Tuning a minibinder against a bacterial GrpB family protein

Here is our target, a bacterial GrpB family protein: MFETVSRIIGPYVREPVACRPHDPRSAEVARRVGEAVHHHLPETTVEHIGSTSVPGCEGKGVVDLMIPVTPEQLEPVKALLDALGFQKQVAPAGHEPWPESRPMRVGSLEHEGTRYNLHVHVIPAGSPEIEMQRRFRDRLREDPAHLEAYVARKREILAQGITNSGDYSEAKGPVIEVILKGSG

And here is the 64-residue binder we start from: MSLEEIFEEFSKEELKFYLRQPKEYKEAEKNGEDDDYYDFYDFDWYGDMMYHIKRLYKKSQKKQ

Folding the sequences together gives this model.
């Protein structure tokens, strides 16, 4: 129960796949959401992941956040995100949403006259998903050749006229595999 | 952690959602219904992770 929570999160607005220039203000958007969570739940960790967490990484501009949780943290974090204004994901007909044991929440935050879509992933602390997210982010941050290869592949696929989101991700597969394997 | 070790650590619930049949997405996009899928899968960064997990699954099946 969070009686003093300001409802700072607005509606999520769906956008098509895009390869837009990196917006460096995304880091401050991530920090503001993290601060709001940390203010009410000071033992939580909020990590900025996704293309907006990597300077120079082109993408659709969604700010992706990851909150690793212990079993005790799961329900308080979900309640806080809901109180902040985040919305539950709506699954397509005939499909199940992400399970409430590993939920994803959506919303937006207005910052300096621009509205930023948000994805917040609440992930059990032992999940290998956490290490995959960190590894991909960190390798793109640290190696300009990896970043250039990833961005160039996105542009290449979109230039071919591919608009199917699944085909877009599948076509990036070989580059993603190289980045995740790296030298380690 | 090797690729196989990463794959083996995913929960059954995580695998259920990562290994979904891609044809449902293609059918939805063909019919103009893909916007309902968009915030479910994050077809940029998270879509990339989903398809990477699918590739790991395929590799694990070849070794059986």
């Amino acid at each position: 129960m969070f009686e003093t929570v300001s409802r700072i999160i607005g509606p999520y607005v769906r956008e098509p796949v895009a390869c837009r220039p990196h917006d460096p203000r995304s880091a401050e958007v991530a920090r503001r959401v993290g601060e709001a969570v940390h203010h009410h739940l000071p033992e939580t960790t909020v990590e900025h992941i996704g293309s907006t967490s990597v300077p120079g990484c082109e993408g659709k501009g969604v700010v992706d956040l990851m909150i690793p949780v212990t079993p005790e943290q799961l329900e308080p974090v979900k309640a806080l995100l809901d109180a902040l204004g985040f919305q539950k994901q709506v699954a397509p007909a005939g499909h199940e949403p992400w399970p409430e044991s590993r939920p994803m929440r959506v919303g937006s935050l207005e910052h300096e006259g621009t509205r930023y879509n948000l994805h917040v992933h609440v992930i059990p602390a032992g999940s290998p998903e956490i290490e995959m997210q960190r590894r991909f982010r960190d390798r793109l941050r640290e190696d300009p050749a990896h970043l250039e290869a990833y961005v160039a592949r996105k542009r290449e696929i979109l230039a071919q006229g591919i608009t199917n989101s699944g085909d877009y991700s599948e076509a990036k597969g070989p580059v993603i595999e190289v980045i995740l394997k790296g030298s380690g | 952690m090797s690729l196989e070790e990463i794959f083996e650590e995913f929960s059954k619930e995580e695998l259920k959602f990562y290994l979904r049949q891609p044809k449902e997405y293609k059918e939805a996009e063909k019919n103009g219904e893909d916007d309902d899928y968009y915030d479910f899968y994050d077809f940029d960064w998270y879509g990339d992770m989903m398809y990477h997990i699918k590739r790991l699954y395929k590799k694990s099946q070849k070794k059986q």

The site combines helices, strands and loops. The binder's third helix lies against target helices bearing M132, F136, I176 and L180. Its second helix meets the target loop around H95 and W98, and its long loop runs past the target's R14, K60 and Q89. Nothing here has been made or assayed, so every structure and outcome is a computed prediction. Each round swaps binder residues in the best design so far, which we call the baseline.

We begin with E13→L, and the variant ranks worse. This glutamate in the second helix has no steady target contact, and with leucine the complex cannot be modelled confidently. The contacts offer no explanation, and we keep the starting design.

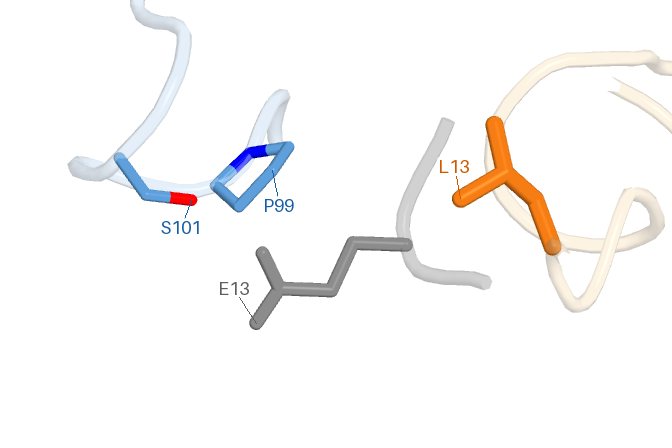
E13→L near target P99 and S101, with the old side chain gray, the new one orange and target residues blue. These views use one predicted model apiece and draw its polar contacts as dashes; the description keeps to bonds found in a majority of the models.

Next comes I6→L/E33→L/Y38→N, and predicted affinity increases. In the first helix, L6 keeps the target's M132 and adds P128 and E131. In the loop, previously unengaged position 33 now rests on target P92. N38 gives up tyrosine's contacts with target residues 14 to 16 and K60, and instead hydrogen-bonds to the backbone of K88 and V90. We cannot divide the credit, but all three swaps enter the baseline.

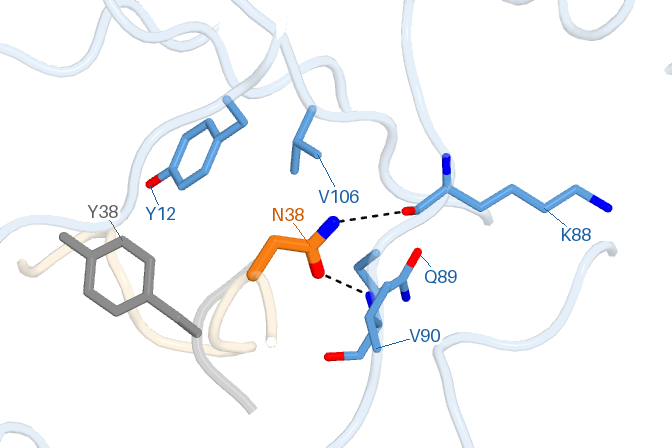
Y38→N with target Y12, K88, Q89, V90 and V106.

With F10→L/E29→L/H52→W, the design is predicted to bind far worse. In the baseline, F10 covers the target's P128, E129 and M132, E29 hydrogen-bonds to its N164 and S165, and H52 lies against its I176, E177 and L180. The variant has no reliable pose, so we cannot tell which change does the damage, and we drop all three.

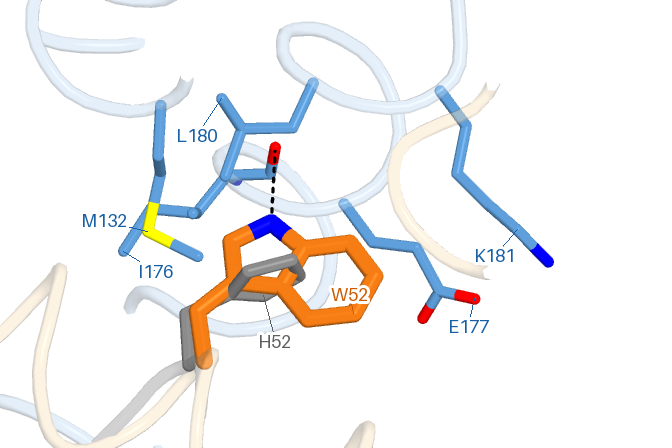
H52→W beside target M132, I176, E177, L180 and K181.

The pair E24→Q/D36→E outperforms the baseline in silico. Q24, in the second helix, still touches target H95 and adds a hydrogen bond to the backbone of E96, where a neutral amide plausibly fits better than a second acid. In the loop, the longer E36 reaches target P92, whereas aspartate had no steady partner. Both are carried forward.

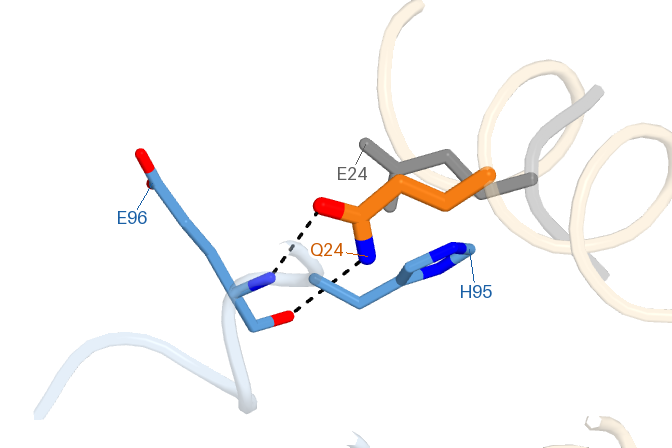
E24→Q next to target H95 and E96.

Two loop swaps, F40→D/F43→Q, are computed to be favorable. F40 by now only grazes target Q89, whereas D40 forms salt bridges with target R14 and K60 and hydrogen-bonds to Y12 and the backbone of E15. Q43 keeps its predecessor's contacts with target S165 and S169, and adds V17 and a hydrogen bond to K60. This basic patch seems to prefer polar partners to aromatic rings, and the pair joins the baseline.

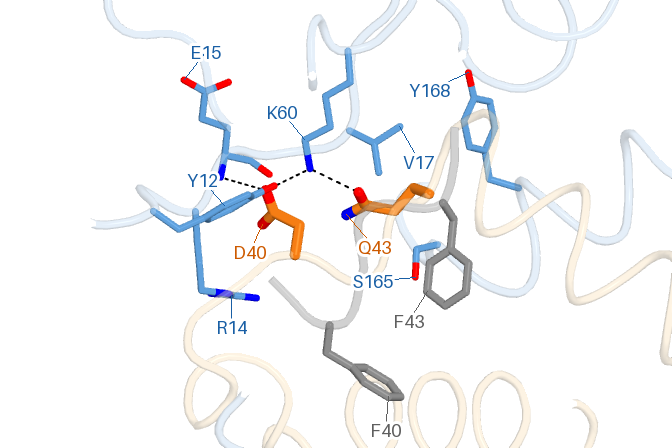
F40→D/F43→Q among target Y12, R14, E15, V17, K60, S165 and Y168.

For G47→W, in the third helix, predicted affinity decreases. Glycine only brushes target S169, and tryptophan does no more despite its bulk. The contacts do not explain the loss, and glycine stays.

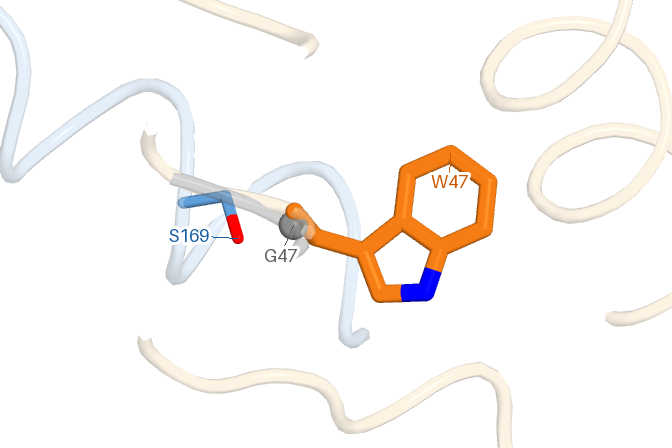
G47→W near target S169.

Its neighbor is next: D48→E ranks worse. Aspartate hydrogen-bonds to the target's Y150 and S169 and forms a salt bridge with K172. Glutamate keeps only the contact with target I176. The charge is unchanged, so the extra methylene probably carries the carboxylate out of register with its partners. We keep D48.

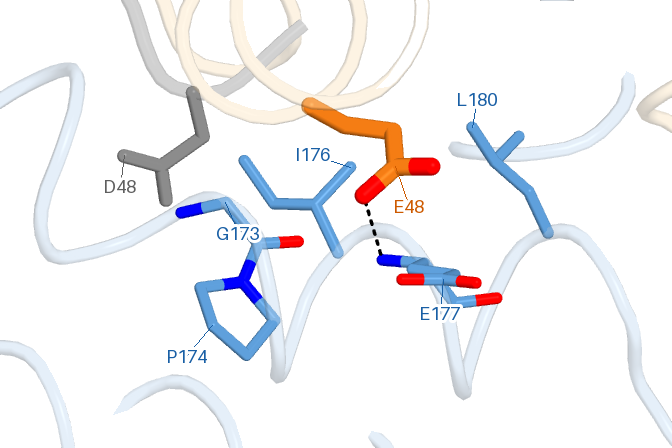
D48→E with target G173, P174, I176, E177 and L180.

The swap E9→R leaves the ranking about the same. Both side chains merely skim target P128 from the first helix, which may be why reversing the charge matters so little. The baseline stands.

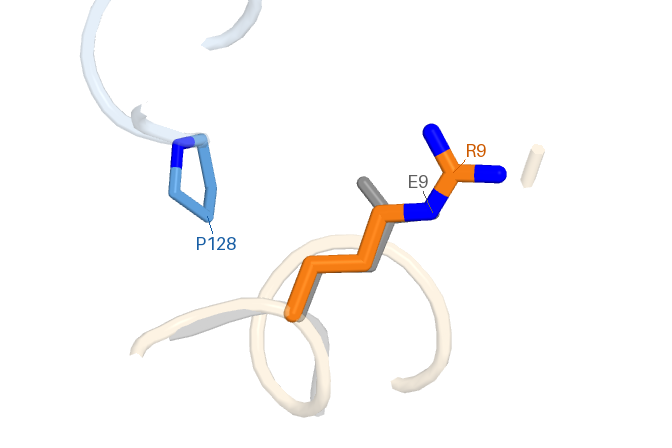
E9→R beside target P128.

Trying F17→D in the second helix, we see essentially no change in predicted affinity. Aspartate still touches the target's W98 and P99, though it loses R102. The ring seems less important than its contacts suggest, but without a gain we retain F17.

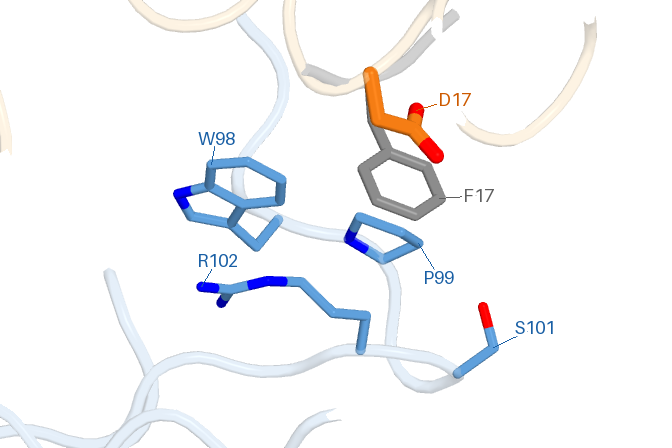
F17→D with target W98, P99, S101 and R102.

The round with A28→I/H52→Y underperforms in silico. Alanine hardly reaches target H95, while isoleucine contacts both H95 and P92, and Y52 meets the same target residues as histidine. Elsewhere, the binder's D34 loses its salt bridge to target R14, and binder E36 leaves P92. Neither swap can be blamed alone, and neither is kept.

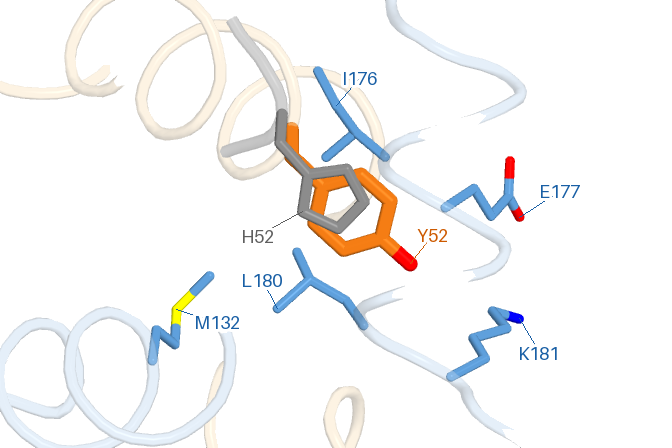
H52→Y against target M132, I176, E177, L180 and K181.

Then K26→F/D42→F is computed to be unfavorable. K26, in the second helix, trades salt bridges with the target's D167 and E170 for a ring lying on S165 and G166. In the loop, F42 removes a like-charge pairing with target D64 but only grazes S165 and S169. The lost salt bridges are a plausible cost, though the swaps are not separated. We discard both.

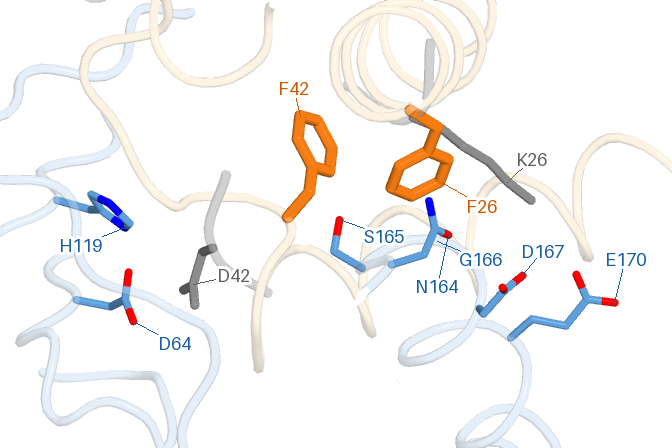
K26→F/D42→F with target D64, H119, N164, S165, G166, D167 and E170.

Under L6→Q/Y18→F/I53→L, predicted affinity decreases sharply. Q6 has only a faint hold on the target's P128, E131 and M132, where leucine sat closely. F18 still lies on target W98 and E129, but without the hydroxyl it loses hydrogen bonds to R102 and E129. L53 no longer holds target M132. Any of these losses could contribute, and the baseline is unchanged.

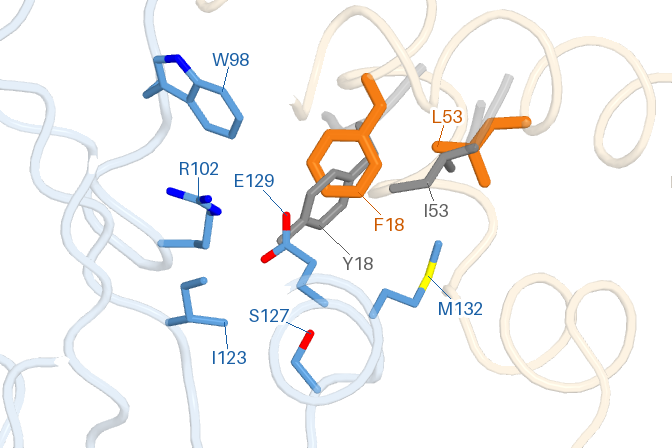
Y18→F/I53→L with target W98, R102, I123, S127, E129 and M132.

Back in the loop, N38→Q is predicted to bind worse. Asparagine hydrogen-bonds to the backbone of target K88 and V90, while glutamine loses those bonds and only brushes Y12, V90 and V106. The amide is the same, so its reach is the likely issue. N38 stays.

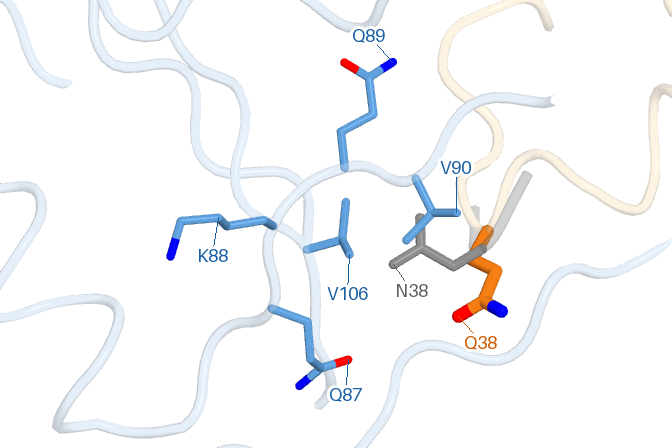
N38→Q near target Q87, K88, Q89, V90 and V106.

The combination L33→F/Q43→D ranks worse. F33 keeps target P92 and adds R14. D43 loses glutamine's hydrogen bond to target K60 and sits by V62 and H119, close to the acidic D64. Repulsion there is a reasonable suspect, although F33 may contribute too. Both are set aside.

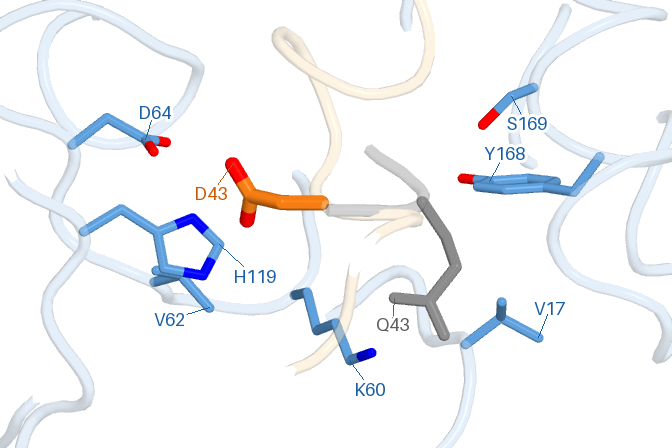
Q43→D among target V17, K60, V62, D64, H119, Y168 and S169.

With Y37→D, the design underperforms by a wide margin in silico. The tyrosine rests on the target's Q89, A91 and P92, while aspartate finds no steady partner, and binder E36 also loses target P92. A broad ring probably helps seat this stretch of the binder's loop, so we keep it.

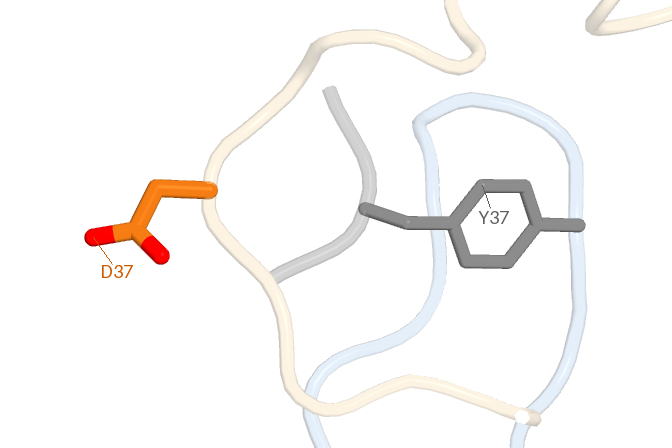
Y37→D, with no target residue close enough to be drawn.

Now we try H52→F, and predicted affinity increases. Phenylalanine keeps histidine's contacts with target I176, E177 and L180 and adds M132. A fully nonpolar ring of similar size likely suits this largely hydrophobic patch. Tryptophan and tyrosine came with other swaps, so their results cannot be pinned on this position. F52 enters the baseline.

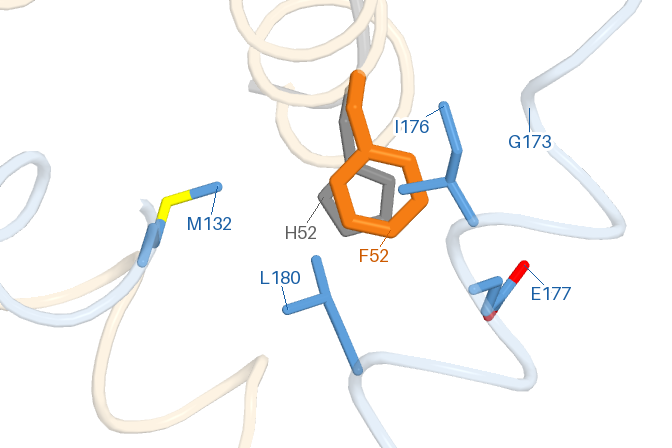
H52→F against target M132, G173, I176, E177 and L180.

The pair Q24→E/D34→E is computed to be unfavorable. E24 preserves glutamine's contacts with target H95 and E96. In the loop, E34 replaces aspartate's salt bridge to target R14 with a hydrogen bond from its own backbone. Binder R20 also loses its bond to the backbone of target P97. This round cannot separate the swaps, and we adopt neither.

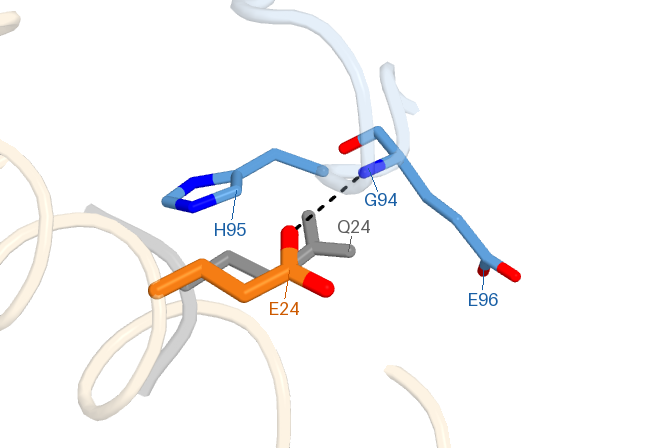
Q24→E with target G94, H95 and E96.

On its own, Q24→E is predicted to bind worse. Glutamate gains a hydrogen bond to target H95 but loses the one to the backbone of E96, and binder R20 and Q21 lose their backbone partners in that target loop. The E96 bond survived in the previous round, so the likelier common cause is a negative charge beside the target's acidic E96. Q24 stays.

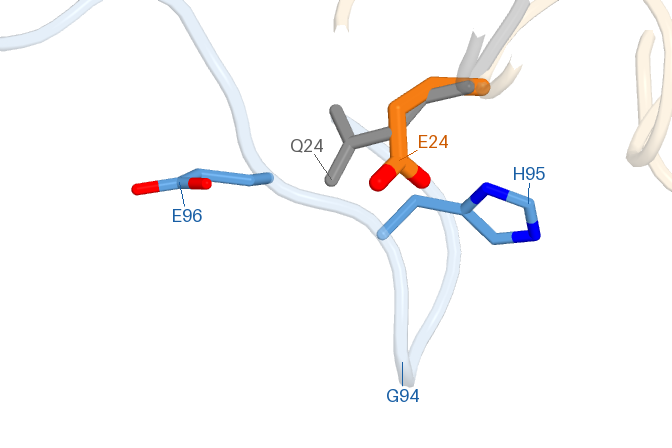
Q24→E alone, beside target G94, H95 and E96.

The best design overall therefore carries I6→L/E24→Q/E33→L/D36→E/Y38→N/F40→D/F43→Q/H52→F. It ranks far better than the start, and its interface is predicted with confidence.

Here is its sequence: MSLEELFEEFSKEELKFYLRQPKQYKEAEKNGLDDEYNDDYDQDWYGDMMYFIKRLYKKSQKKQ

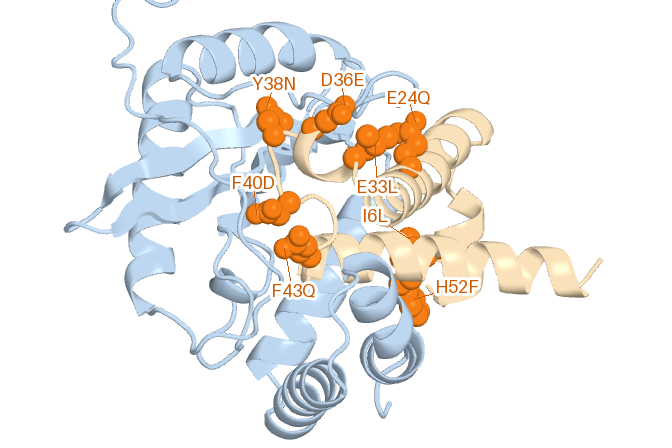
The final complex, with the target pale blue, the binder pale orange and the side chains that differ from the start as orange spheres.

So what does this target want? The predictions favor nonpolar cover around its M132, I176 and L180, with phenylalanine at binder position 52 and, on evidence from combined swaps, L6 and I53. Binder W45 sits among target V54, F136 and L140, though it is never varied. The target's 88 to 92 stretch favors a broad ring at binder position 37 and a short amide at 38.

Among the polar contacts, the predictions favor aspartate at binder position 48 for target Y150, S169 and K172, neutral glutamine at 24 beside target E96, and the binder's D40 and Q43 together at target K60. Binder Y18 and K26 look worth keeping, although each is changed only in company, while positions 9 and 17 tolerate the swaps tried. The models argue against lengthening binder residues 38 or 48, putting tryptophan at 47 or leucine at 13, and placing an acid at 24, 37 or probably 43.